The binder covers a largely helical face of a TusA family sulfurtransferase from Cyanobacteriota, together with an adjoining loop near the N-terminus. It is a nanobody, numbered here sequentially along its chain. All structures and effects come from computation, and none from experiment.

Target: MPNPDLDLRGVPCPLSFVRAKLYLEQVPTGTQTVLWVDLGEPVEQVPHSLRTDGYGVAVTPAVDYGVLTVQKS

Starting binder: EVQLQESGGGLVQAGGSLRLSCAASGSISKIALWGWYRQAPGKQREVVAVIASGGGTYYVDSVKGRFTISRDNAKNTVYLQMNSLKPEDTAVYYCNVSLTLNRDDGEWGKGTLVTVSS

Predicted starting complex, target first:
């Protein structure tokens, strides 16, 4: 199983979104970042919040978590 | 390893102010995120404010404009300035640090009690 750039499984909202945002603020523009989040609230709210902040986000389900591929343009 | 010592809690009347401090010792250069959390009796622990090593901050909506998180790198200490305190701010306040932004990668303080009387 590949490793994510940031693993947020077990981290509830809003902290999951907060950690994702803080991580992404420090990556270079043009970077694609892979996050893992819990199913339920995080897999729905984190992409929504990141898209609101201007990130491109693709969501791919795994068995027990969500995979977010985040583009910082 | 990082060890945490909180201080600054106490009893204060509504409208008052307190400043919480959390002093860290150990491998402080590896800390990615400092945070204050609180737990009221019978409630789940909730995030109050966090500050990242890069300077970014987050506050829960109920404390925005009233609480300020700050860091003093020279003293290896994070502060929570709490103004305009309300009875609903009554809780045990915990300091937390995360070595990275990944899950399960941090240390917790023992907590400091804040009681806000009406």
């Amino acid at each position: 199983m590949p490793n994510p750039d940031l693993d947020l499984r077990g981290v509830p909202c809003p902290l999951s979104f907060v950690r994702a945002k803080l991580y992404l603020e420090q990556v270079p523009t043009g970077t694609q970042t892979v996050l893992w989040v819990d199913l339920g609230e995080p897999v729905e709210q984190v992409p929504h919040s990141l898209r609101t902040d201007g990130y491109g986000v693709a969501v791919t389900p795994a068995v027990d978590y969500g995979v977010l591929t985040v583009q910082k343009s | 390893e990082v060890q945490l010592q909180e201080s600054g809690g106490g009893l204060v009347q509504a409208g008052g102010s307190l400043r919480l401090s959390c002093a860290a010792s150990g491998s402080i250069s590896k800390i990615a995120l400092w945070g204050w959390y609180r737990q009221a009796p019978g409630k789940q622990r909730e995030v109050v404010a966090v500050i990242a090593s890069g300077g970014g901050t987050y506050y829960v909506d109920s404390v925005k404009g009233r609480f300020t998180i700050s860091r003093d790198n020279a003293k290896n200490t994070v502060y929570l300035q709490m103004n305009s305190l309300k009875p609903e701010d009554t809780a045990v306040y915990y300091c937390n640090v995360s070595l990275t932004l990944n899950r399960d990668d941090g240390e917790w303080g023992k907590g400091t009690l804040v009681t806000v009387s009406s």

The target helix presents hydrophobic P14, L15, V18, L22 and Y23 around the charged R19, and the loop presents D7 and R9. Each mutant is made from and compared with the incumbent, the best design so far.

The first mutant combines A52P, Y58T and L101I. In CDR2, A52 rests on target L22 and Y58 on P14 and V18, while L101 in CDR3 meets L22 and Y23 and bonds to R19 through its backbone. The substitutions render the binder far less potent in prediction. No reliable complex emerges, and the three effects cannot be separated.

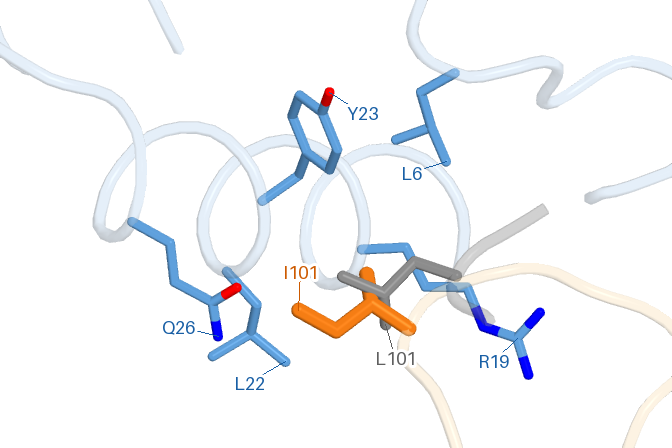
L101I beside target R19, L22 and Y23, with the old side chain gray, the new one orange and target residues blue. These views use one predicted model apiece and draw its polar contacts as dashes; only those that persist from model to model count as bonds in the text.

Y58W, T100S and N102S come next. Y58 covers target P14 and V18, T100 has no stable contact, and N102 hydrogen-bonds to the D7 backbone and to R19. Modelled with the target, this mutant is seemingly a stronger binder, and it becomes the incumbent. W58 covers the same residues, S100 grazes R19, and S102 nestles against D7, keeping that bond but not the one to R19. The larger ring may suit the hydrophobic patch, though no substitution is isolated.

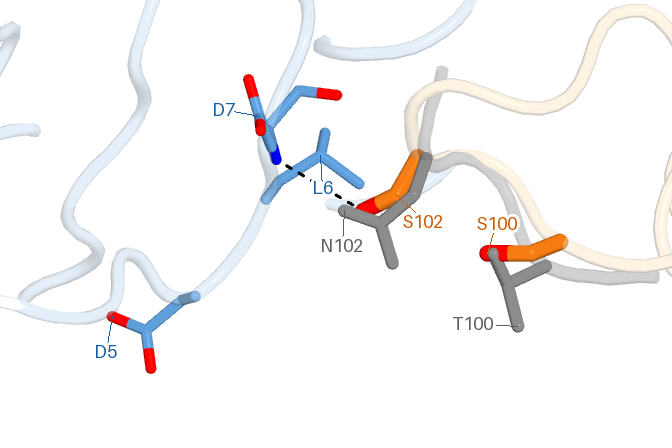
N102S and T100S, with target D5, L6 and D7.

L101Y replaces a leucine that now lies against target Y23 and bonds to R19. If tested, it is predicted to come out ahead of the incumbent, and it is carried forward. Y101 reaches L6, L22 and Y23, and binder V50 settles onto V18 and L22. The aromatic ring probably helps by spanning the target's loop and helix.

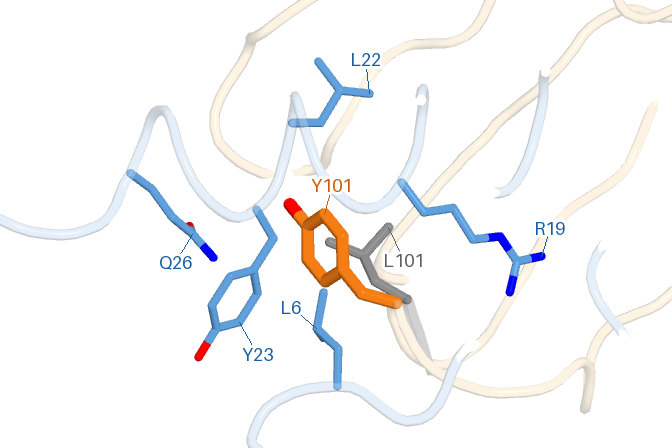
L101Y, with target L6, L22 and Y23.

G56Q adds a side chain to a CDR2 glycine that skims target L22 and E25. It renders the binder much less potent in the model. Q56 only brushes L22, E25 and Q26, while binder A52 leaves L22 and R103 stops packing against D7. The loop may depend on glycine's small size or backbone freedom.

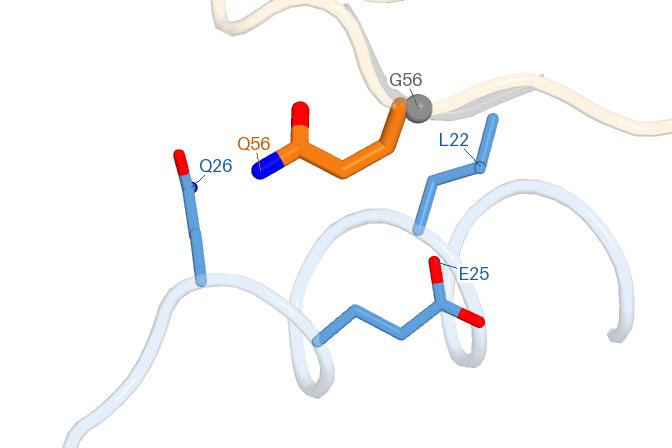
G56Q, with target L22, E25 and Q26.

L33N and R103K are made together. L33 in CDR1 leans on target R19, and R103 lies along D7 and the like-charged R9, holding D7 by a backbone hydrogen bond and a salt bridge. The modelled mutant appears a far weaker binder and has no dependable pose. Keeping a positive charge at 103 is not enough here, although either substitution could be responsible.

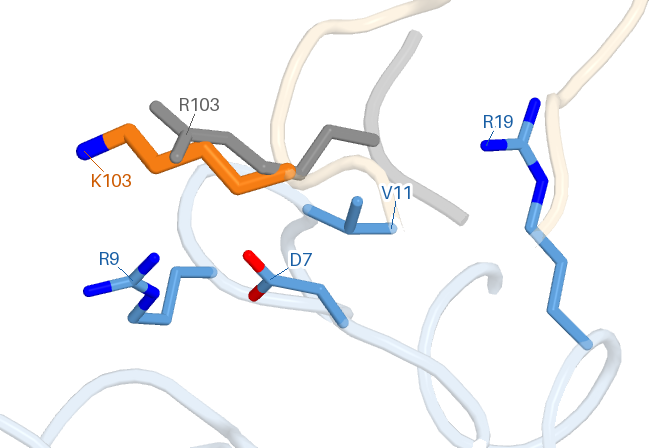
R103K, with target D7, R9, V11 and R19.

S98Q lengthens a CDR3 serine that hydrogen-bonds to target R19. It is expected to come out about level with the incumbent, which stays. Q98 trades the bond for packing against R19, which Y101 also gains, while the salt bridge from R103 to D7 disappears. Gains and losses plausibly cancel.

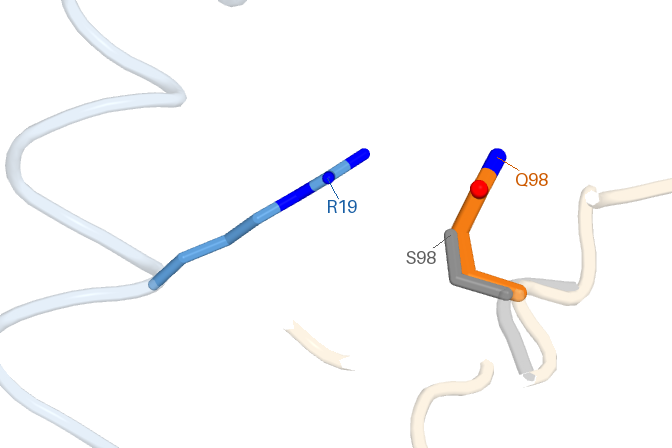
S98Q, with target R19.

L33W, A52V and R103S alter the residues facing target R19, L22 and the D7 loop, respectively. Together they render the binder far less potent by prediction, with no credible complex. Added bulk at 33 or 52 could crowd the helix, and serine cannot form a salt bridge, but the cause is unresolved.

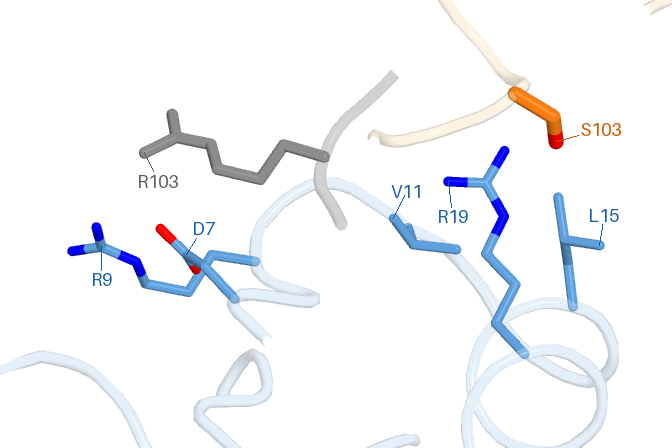
R103S laid onto the earlier design's pose, with target D7, R9 and R19.

G56T places a branched side chain at the glycine bordering target L22 and E25. In the modelled complex, it is seemingly a much weaker binder. T56 does pack against L22, but binder S102, in another loop, loses its bond to the D7 backbone. A side chain at 56 may shift how the whole binder sits.

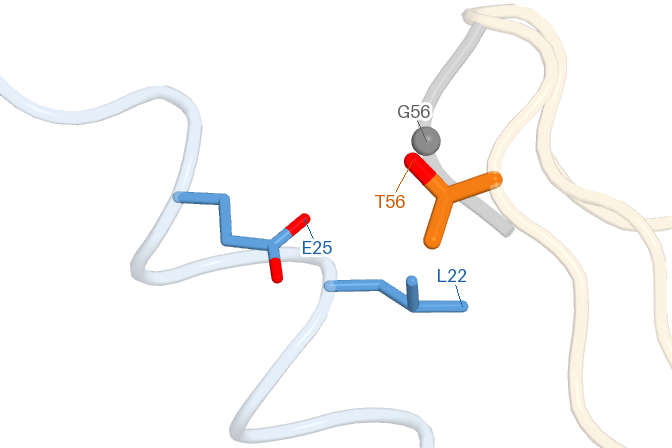
G56T, with target L22 and E25.

N96W replaces an asparagine at the base of CDR3 that has no lasting target contact. It is predicted to finish ahead of the incumbent and is retained. W96 lies against target L15 and R19, and the S100 backbone gains a bond to R19. The indole probably fills unused space, offering a flat face to both leucine and arginine.

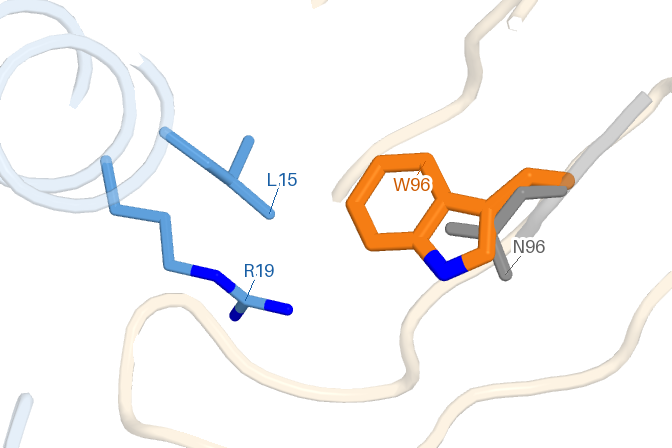
N96W, with target L15 and R19.

S102Y enlarges a serine that, in this incumbent, bonds to the target D7 backbone and, through its own backbone, to R19. It renders the binder far less potent in prediction, and no convincing pose is found. Serine and asparagine both bond to D7 from here, so a ring is probably too large for the site.

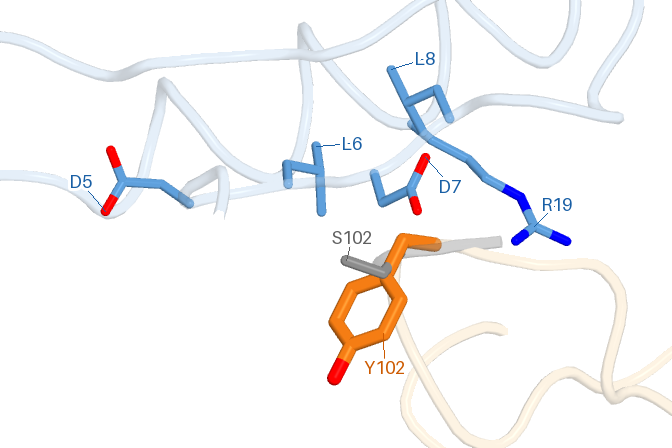
S102Y, with target D7, L8 and R19.

G56H puts a ring at the glycine that grazes target L22 and E25. Modelled with the target, it appears a far weaker binder. H56 meets E25 and W58 gains K21, but binder V47 and W58 both leave P14, and A52 leaves L22. Contacts at the rim seem to come at the expense of the hydrophobic center.

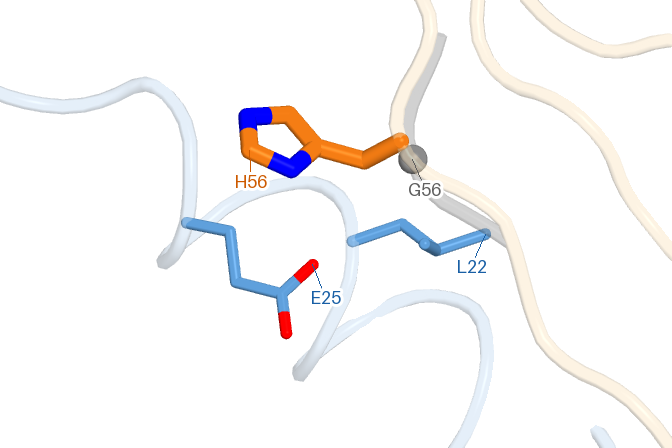
G56H, with target L22 and E25.

V50L, T57L and Y101I form the next mutant. V50 sits on target V18 and L22, T57 skims K21 and L22, and Y101 now touches L6, L22, Y23 and Q26 and bonds to R19. If tested, the mutant is expected to fall far behind the incumbent. Its pose cannot be established. Isoleucine presumably lacks the tyrosine's reach, but the other substitutions may contribute.

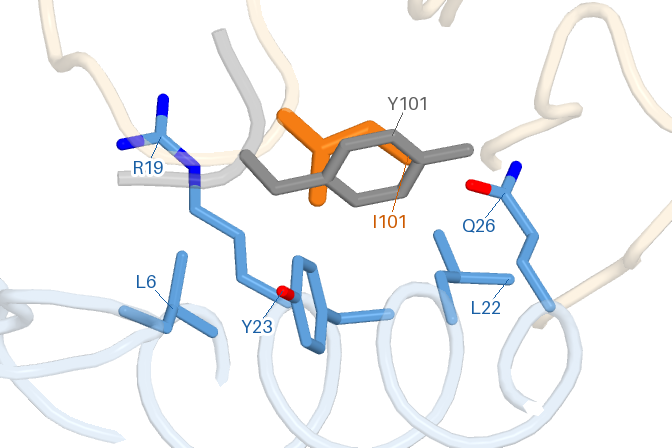
Y101I, with target L6, L22, Y23 and Q26.

V50Y alone enlarges the valine over target V18 and L22. It renders the binder much less potent in the model. Y50 keeps both contacts, adds L15 and hydrogen-bonds to R19, yet binder L33 loses R19, V47 moves from P14 to L15, and A52 loses L22. The ring probably wedges its neighbors out of place.

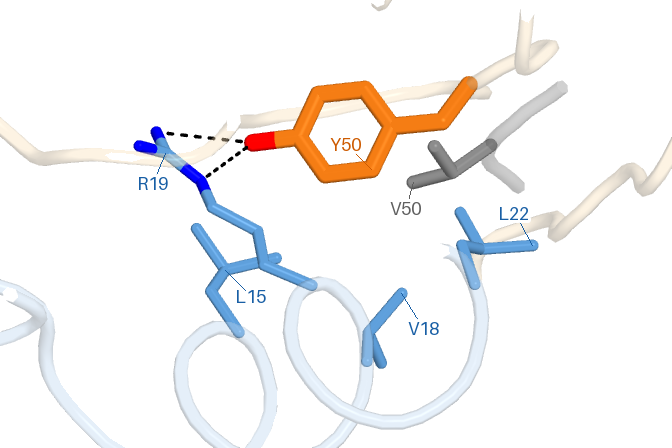
V50Y, with target L15, V18, R19 and L22.

A52M extends the alanine resting on target L22. The modelled mutant is seemingly a far weaker binder, with no reliable placement. This single substitution suggests that there is little room beyond a methyl group, consistent with the mutants containing proline or valine here.

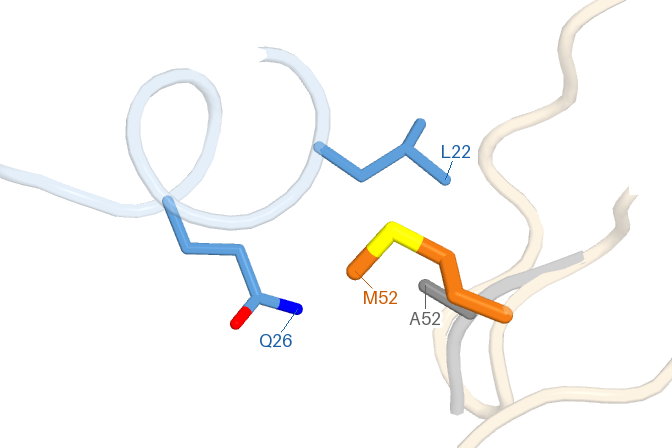
A52M, with target L22 and Q26.

D104G and G106Q alter the end of CDR3, where D104 grazes target R19 and G106 has no stable contact. The pair is predicted to come out ahead of the incumbent and is kept. G104 makes no steady contact, Q106 brushes R19, and W58 gains K21. These small changes do not clearly explain the result.

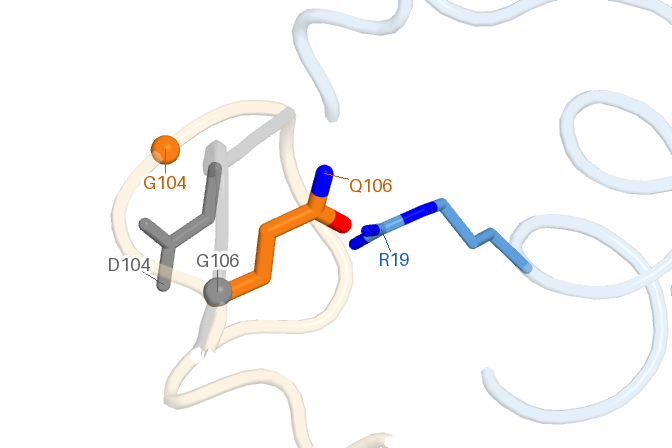
D104G and G106Q, with target R19.

G56S, W96N and Q106E are combined. G56 skims target L22 and E25, W96 covers L15 and R19, and Q106 brushes R19. The substitutions render the binder less potent in prediction. S56 hydrogen-bonds to E25 and E106 forms a salt bridge with R19, but N96 holds no steady contact, A52 leaves L22, W58 leaves P14, and S100 loses its bond to R19. The new polar contacts apparently fail to repay the lost packing, though no one substitution can be blamed.

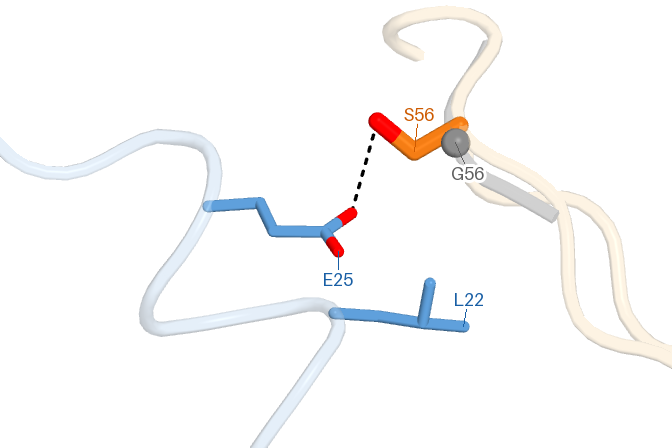
G56S, with target L22 and E25.

The best design overall carries Y58W, N96W, T100S, L101Y, N102S, D104G and G106Q. It is predicted to bind far better than the starting design, and its interface is modelled with confidence.

Final binder: EVQLQESGGGLVQAGGSLRLSCAASGSISKIALWGWYRQAPGKQREVVAVIASGGGTWYVDSVKGRFTISRDNAKNTVYLQMNSLKPEDTAVYYCWVSLSYSRGDQEWGKGTLVTVSS

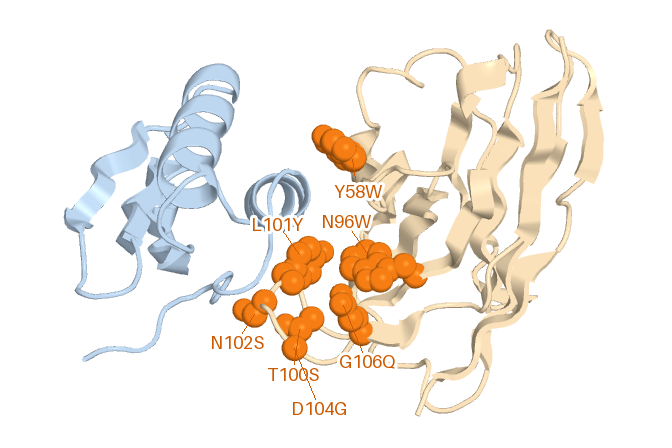
The whole final complex, with the target pale blue, the binder pale orange and side chains that differ from the start as orange spheres.

The predictions favor aromatic side chains where this target leaves room. Binder W96 over target L15 and R19, and Y101 across L6, L22, Y23 and Q26, are each supported by a single substitution, while W58 over P14, V18 and K21 is supported only in combination. Between the rings, the helix appears to want compact hydrophobic residues: V47 at P14, V50 at V18 and L22, and A52 at L22. Target R19 is a hub, flanked by binder L33 and W96 and hydrogen-bonded by S98, where glutamine is tolerated, and by the backbone of residues 100 to 102. The target loop is held at D7 by a small polar residue at 102 and by R103, which is changed only alongside other positions.

The predictions disfavor replacing G56 and adding bulk at 50, 52 or 102. They also argue against gaining a hydrogen bond or a rim contact at the cost of existing packing on target P14 and L22.